Antibody Fv variants against a bacterial S-adenosylmethionine tRNA ribosyltransferase

The target is a bacterial S-adenosylmethionine tRNA ribosyltransferase, or possibly one domain of it: MAESIRRLATQRGAEKSICPSEVARELGGESWRGLMRPVRDTAMELARQGEIEVLRKGKPVEPGEVRGVIRLRIAAR

The starting Fv has heavy (H:) and light (L:) chains, each numbered sequentially: VH: QVQLVQSGAEVKKPGASVKVSCKAFGYTSDYDFIHWVRQAPGQGLEWVGWIKPYSGRANYAQKFQGRVTMTRDTSISTAYMELSRLRSDDTAVYYCARFNSDSKDKVIWGQGTMVTVSS VL: DIQMTQSPSSVSASVGDRVTIACRASESILTLLNWYQQRPGKAPQLLIYAASRLGSGVPSRFSGSGSGTDFTLTINSLQPEDFATYYCQQTFGASDTFGGGTKLEIK

Modelled complex:
Amino acid sequence: MAESIRRLATQRGAEKSICPSEVARELGGESWRGLMRPVRDTAMELARQGEIEVLRKGKPVEPGEVRGVIRLRIAAR
Amino acid sequence: QVQLVQSGAEVKKPGASVKVSCKAFGYTSDYDFIHWVRQAPGQGLEWVGWIKPYSGRANYAQKFQGRVTMTRDTSISTAYMELSRLRSDDTAVYYCARFNSDSKDKVIWGQGTMVTVSS
Amino acid sequence: DIQMTQSPSSVSASVGDRVTIACRASESILTLLNWYQQRPGKAPQLLIYAASRLGSGVPSRFSGSGSGTDFTLTINSLQPEDFATYYCQQTFGASDTFGGGTKLEIK
Repeated sequence: MAESIRRLATQRGAEKSICPSEVARELGGESWRGLMRPVRDTAMELARQGEIEVLRKGKPVEPGEVRGVIRLRIAAR
Repeated sequence: QVQLVQSGAEVKKPGASVKVSCKAFGYTSDYDFIHWVRQAPGQGLEWVGWIKPYSGRANYAQKFQGRVTMTRDTSISTAYMELSRLRSDDTAVYYCARFNSDSKDKVIWGQGTMVTVSS
Repeated sequence: DIQMTQSPSSVSASVGDRVTIACRASESILTLLNWYQQRPGKAPQLLIYAASRLGSGVPSRFSGSGSGTDFTLTINSLQPEDFATYYCQQTFGASDTFGGGTKLEIK
């Protein structure tokens, strides 16, 4: 799961972002909705490690108990 | 624009500690990475670690684990790197650098701080 | 930590030459690689990020390529101001290791 997040976010580039559902659909096909929570949780851990950024309304937020729509972006470091 | 200003040169004896500061001017991002990179005289660049100033989360190069601590004071937009149990091969210029995904420049460097460790 | 191997360690070239510098990672880093230029006595400056994207204000004679483990910095039509040391840096894993550097000298 982490590899899929890193690859898709890297392919999209640091200037843009991906939706967590893009990761879920790649891994789960038609059963993708059940993967949304695992994808969000994995994304938060990657953000804590500095590998990606979690975005709300186009702005980075601290990883954690983030409610609402998020997007994911490769971290430029 | 954005500018990073570091504390002045330091001379230390082996076994001492040094704390270098990096003050940011002209930016408002809460989610930057502040990196510390050192360069011994005549040598290449060596990554020491980074800190995210907003959260205070830091990550260190394995070589420096247990000897380096990175902190910040967000009220004065300043990051710190403290290196303990200094030895002569810690003699280097220590740079801070800001990385930000949303900045056109992506990275801005401080001027560097010379730390000399000698008996 | 991911090891980054740069080659050559130094290169001698003339104004107008085309120069290539290689960087190899010990494991795949996707395209998460930066290139820096450092002139003597100055802080490094970003040239290339994400393996191939030009930094702000960087002349188009600089280009980067590669993915996975093998990366190249190319300087077309070398200028007098390009005599400097060049470093690659990976930003994939938990650490952000640099290559050993390539010193570009005037012939």

All structures are generated computationally, and the effects on binding are predicted from them rather than measured.

With L:S95T, the predicted hold of the binder on the target tightens. The serine in CDR-L3 only grazes target R77, whereas the threonine forms a backbone hydrogen bond to it. Since the bond comes from the main chain, the branched side chain may help by settling the loop in a suitable conformation. This variant becomes the working design.

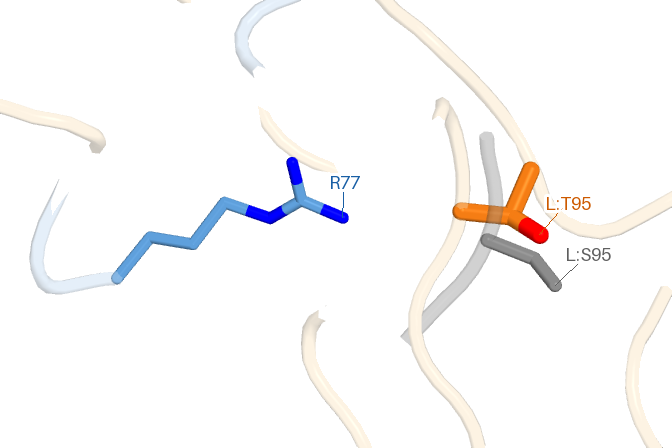
L:S95T beside target R77, with the old side chain in gray, the new one in orange and the target in blue. Each close-up shows one of several predicted models, with close polar atoms joined by dashes; the discussion ignores those that don't recur across predictions.

The H:S55F + L:L30V variant loses much of its predicted affinity. Beforehand, H:S55 in CDR-H2 lies just within reach of target E62, and L:L30 in CDR-L1 rests against target R6 and T10. The variant cannot be placed reliably on the target, so added bulk at one site cannot be distinguished from lost reach at the other. Neither mutation is kept.

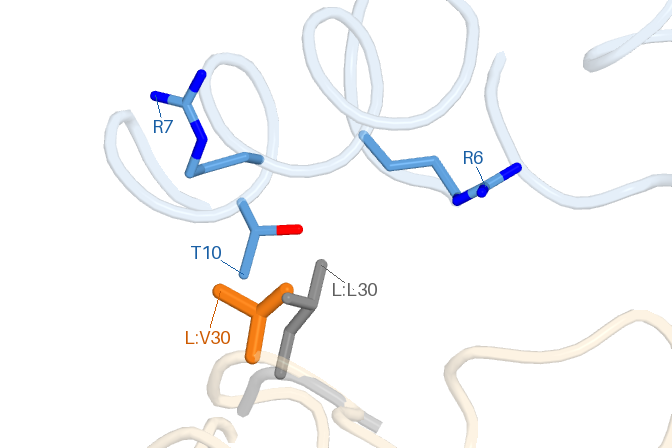
L:L30V with target R6, R7 and T10.

With H:F33T in place, the binder is predicted to fall far short of the working design. The CDR-H1 phenylalanine lies against target G50, A75 and R77, and no dependable complex emerges without it. Threonine is probably too small to span these residues.

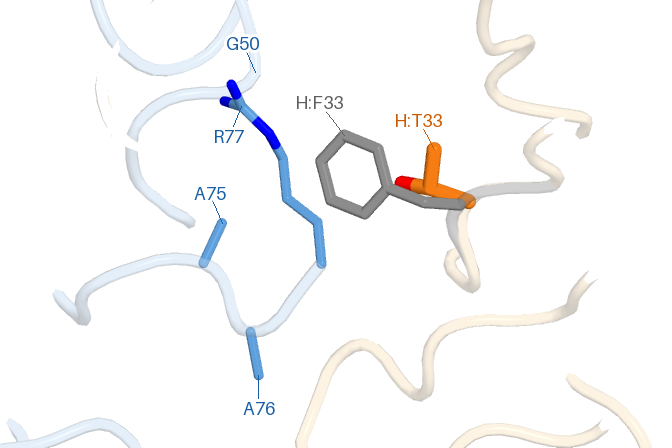
H:F33T overlaid on the earlier pose, with target G50, A75, A76 and R77.

The predicted result of H:S101G + L:L30D is much poorer binding. H:S101 in CDR-H3 hydrogen bonds to target E53 and the backbone of A76, while L:L30 covers target R6 and T10. Glycine removes the hydroxyl, and aspartate replaces a nonpolar surface with a charge. Either could be costly, but the variant's binding mode is too uncertain to say which.

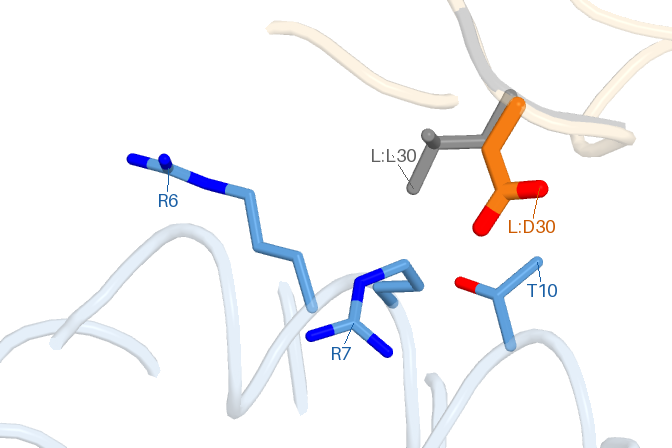
L:L30D overlaid on the earlier pose, with target R6, R7 and T10.

H:F33Y is expected to lower affinity for the target. Tyrosine preserves the packing against target G50, A75 and R77, but the hydrogen bond from H:S101 to target E53 disappears. The added hydroxyl may disturb the neighboring fit, and the working design keeps phenylalanine.

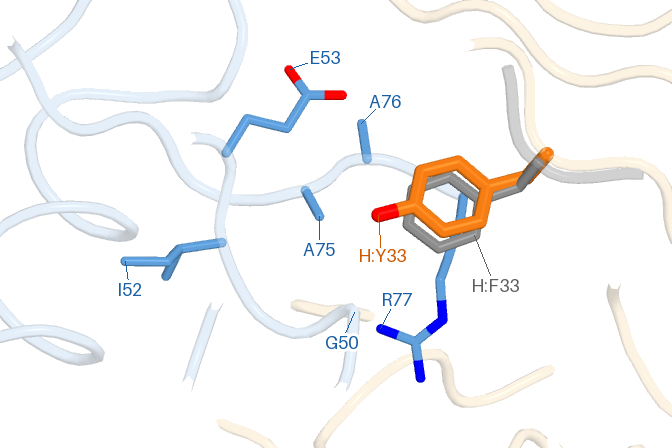
H:F33Y among target G50, I52, E53, A75, A76 and R77.

In the predictions, H:Y31K + H:K106M severely compromises binding. The CDR-H1 tyrosine lies along target P60, V61 and E62, and the CDR-H3 lysine forms a salt bridge with target E15. The pair removes an aromatic surface and a charge partner together, and no credible bound structure remains from which to separate their effects.

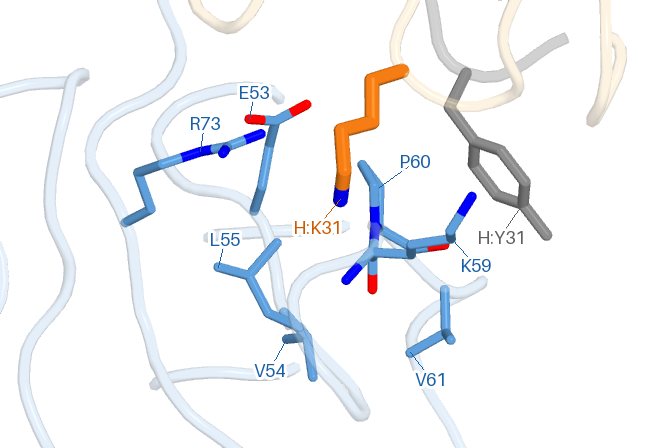
H:Y31K overlaid on the earlier pose, near target E53, K59, P60, V61 and R73.

With H:W50T, the modelled grip on the target loosens sharply. The CDR-H2 tryptophan covers target Q49 and G50, whereas the threonine variant has no well-defined placement. Glycine leaves the target backbone accessible, and a broad ring probably covers it better than a short side chain can.

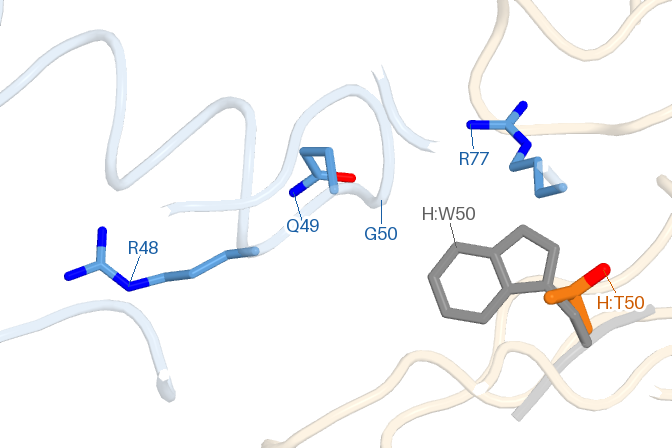
H:W50T overlaid on the earlier pose, with target R48, Q49, G50 and R77.

The L:L32Q variant suffers a large loss of predicted affinity. This CDR-L1 leucine sits against target T10 and I74. The variant yields no trustworthy complex, but a polar amide is plausibly a poor partner for this largely nonpolar patch.

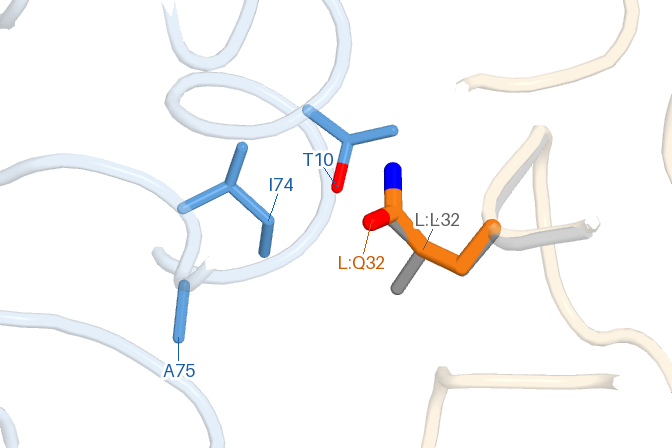
L:L32Q overlaid on the earlier pose, with target T10, I74 and A75.

With H:Y31N + H:F99A in place, the binder is predicted to outbind the working design. Asparagine gives up the tyrosine's contacts with target V61 and E62, retains P60, and both touches and hydrogen bonds to E53. In CDR-H3, alanine still meets target R77 but no longer reaches A76. Elsewhere, H:K104 gains contact with target A14, and H:K106 loses its salt bridge to target E15. H:R57 gains a salt bridge to target E62, while losing its bond to the backbone of target R48 and approaching that residue's positive charge. The new polar contacts may outweigh the losses, although neither mutation can be credited alone. Both are carried forward.

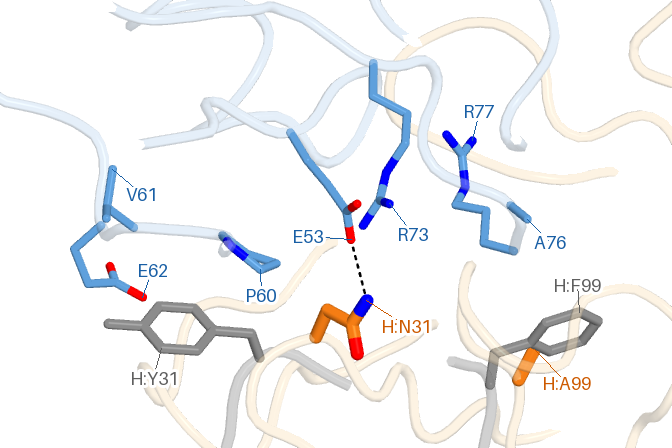
H:Y31N + H:F99A with target E53, P60, V61, E62, R73, A76 and R77.

For H:R57Q, the computed outcome is poorer binding. The CDR-H2 arginine lies against target R48, despite their like charges, and pairs with target E62. Glutamine only brushes R48. Relief from repulsion apparently does not repay the lost packing and salt bridge, so arginine stays.

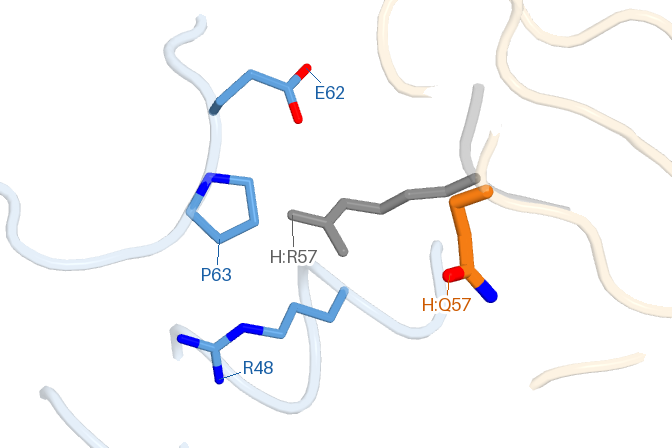
H:R57Q with target R48, E62 and P63.

H:F33Y, made in the updated working design, is expected to reduce affinity. The ring keeps target G50 and R77 but loses A75, and L:T91 no longer packs against R77. Gains elsewhere, including a salt bridge from H:K52 to target E62 and contact between H:W50 and target R77, seem insufficient to offset the altered fit.

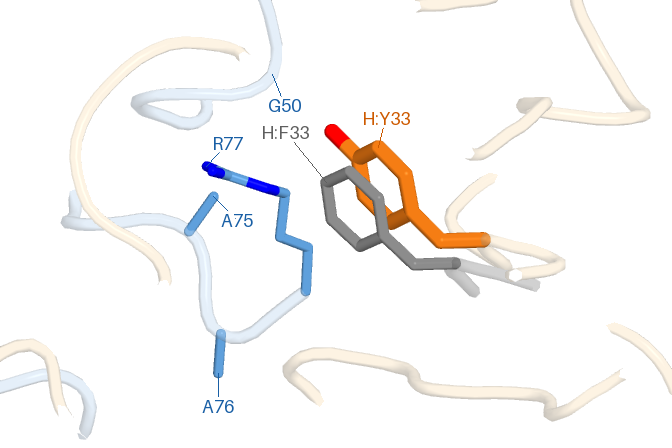
H:F33Y with target G50, A75, A76 and R77.

As modelled, L:F92Y + L:A94Y greatly impairs binding. Locally, both CDR-L3 mutations add contact: L:Y92 keeps the packing against target R6 and adds a hydrogen bond, while L:Y94 rests on target Q49, which alanine scarcely reaches. The heavy chain also gains some contacts, but H:H35 loses its bond to the backbone of target R77, and H:D102 its salt bridge to target R73. The extra bulk may shift the Fv away from more valuable interactions. The pair is set aside.

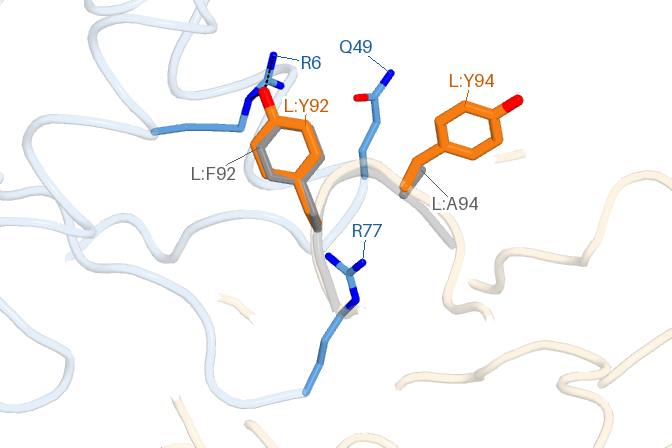
L:F92Y + L:A94Y with target R6, Q49 and R77.

With H:K104P, the predicted hold on the target strengthens. The CDR-H3 lysine touches target A14 and E15, and proline touches only A14, so the contacts do not explain the gain. Proline restricts the backbone and may favor the bound shape of the loop. It joins the working design.

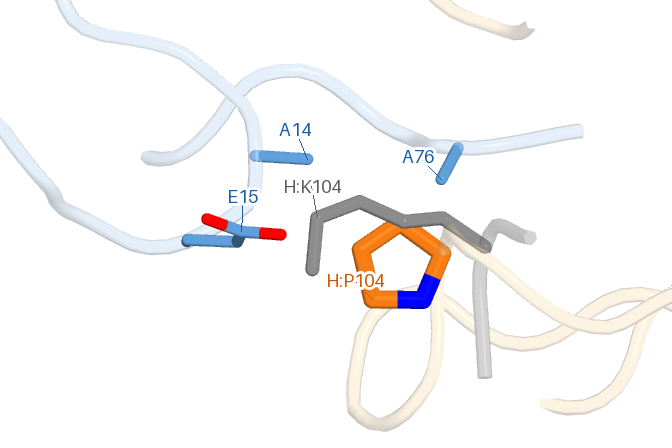
H:K104P with target A14, E15 and A76.

The H:S101Y variant loses a great deal of computed affinity. Tyrosine lies against target R73 and A76 but forfeits the serine's hydrogen bonds to target E53 and the A76 backbone. Its hydroxyl presumably sits too far from the main chain to serve the same partners.

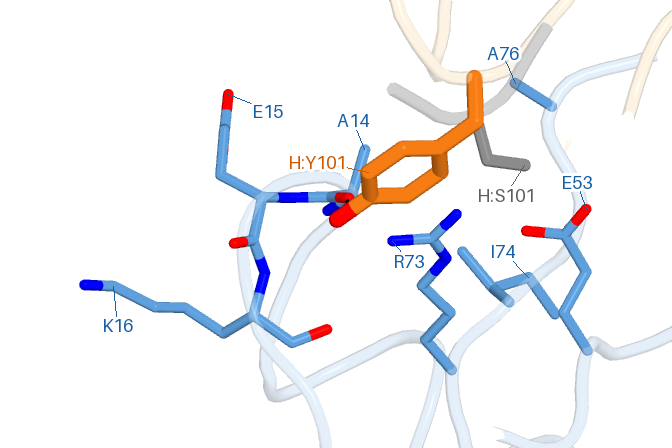
H:S101Y among target residues including E15, E53, R73, I74 and A76.

With H:D102I in place, the binder is predicted to underperform the working design. The CDR-H3 aspartate forms a salt bridge with target R73, whereas isoleucine finds no consistent contact. A charge pair seems to be surrendered with no hydrophobic packing in return.

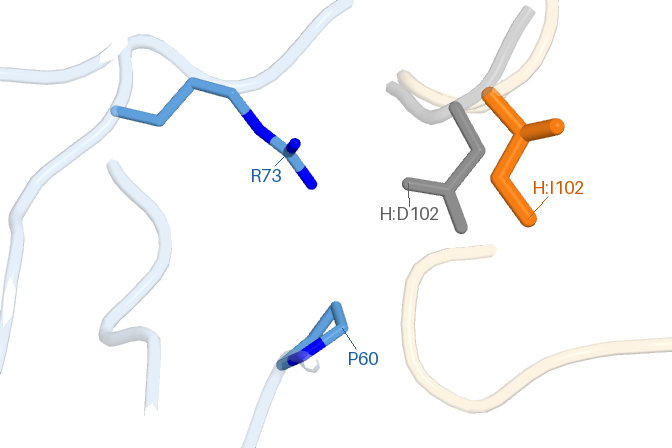
H:D102I with target P60 and R73.

The prediction for H:D30E + H:S101I is much weaker binding. The CDR-H1 acid remains peripheral, skimming target P60 instead of E62. Isoleucine contacts target E53 and A75 but cannot make the serine's hydrogen bonds, and those from H:N31 to target E53 and from H:H35 to target R77 also vanish. Disruption of this polar network is the likelier cause, though the mutations are not tested separately.

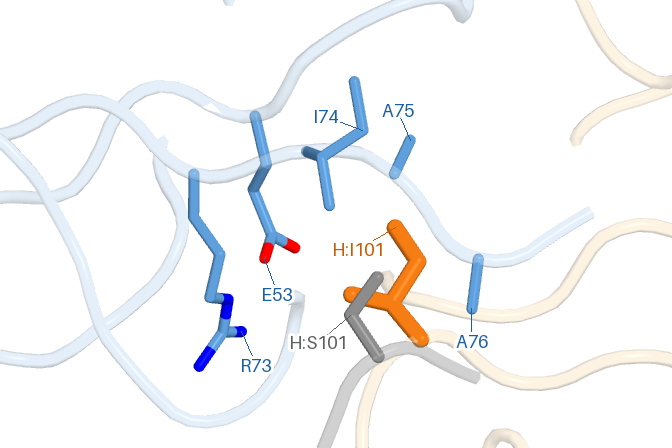
H:S101I with target E53, R73, I74, A75 and A76.

H:F33Y + L:L30I is expected to lower affinity. Isoleucine adds target R7 to the leucine's contacts with R6 and T10, but tyrosine loses target G50 and A75 and retains only R77. Among other rearrangements, H:H35 loses its bond to the target R77 backbone. The result resembles that of H:F33Y alone and leaves the effect of L:L30I unresolved. Neither is kept.

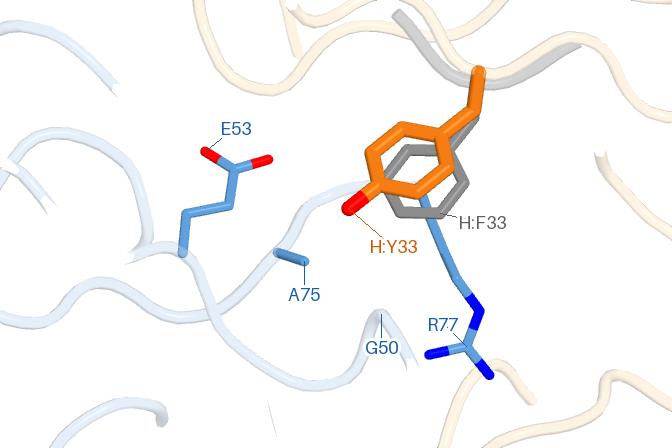
H:F33Y with target G50, E53, A75 and R77.

The best design of the series carries L:S95T + H:Y31N + H:F99A + H:K104P and is predicted to bind far better than the starting Fv: VH: QVQLVQSGAEVKKPGASVKVSCKAFGYTSDNDFIHWVRQAPGQGLEWVGWIKPYSGRANYAQKFQGRVTMTRDTSISTAYMELSRLRSDDTAVYYCARANSDSPDKVIWGQGTMVTVSS VL: DIQMTQSPSSVSASVGDRVTIACRASESILTLLNWYQQRPGKAPQLLIYAASRLGSGVPSRFSGSGSGTDFTLTINSLQPEDFATYYCQQTFGATDTFGGGTKLEIK

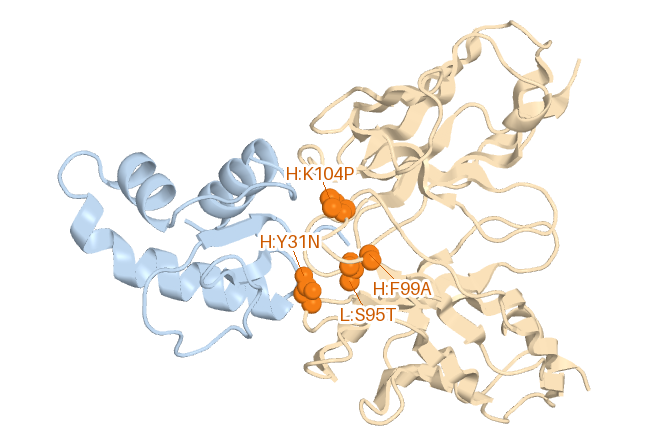
The final complex, with the target in pale blue, the binder in pale orange and the mutated side chains as orange spheres.

The predictions favor a binder that surrounds target R77, with an acid at L:96, backbone hydrogen bonds from L:T91, L:G93 and L:T95, and packing from H:F33, H:H35 and H:A99. Target E53 suits small polar partners, namely serine at H:101 and asparagine at H:31, the latter assessed only alongside alanine at H:99. Charge pairing favors aspartate at H:102 for target R73 and arginine at H:57 for target E62, while proline is preferred to lysine at H:104. Nonpolar contact is best supplied by phenylalanine at H:33 and tryptophan at H:50 around target G50, and by leucine at L:32 against target T10 and I74.

The same predictions argue against shrinking those two aromatics, adding a hydroxyl at H:33, making L:32 polar, placing bulk at H:101, or introducing tyrosines at L:92 and L:94 together. Extra local contact appears to be a poor trade when it costs the polar interactions with target E53, R73 and R77.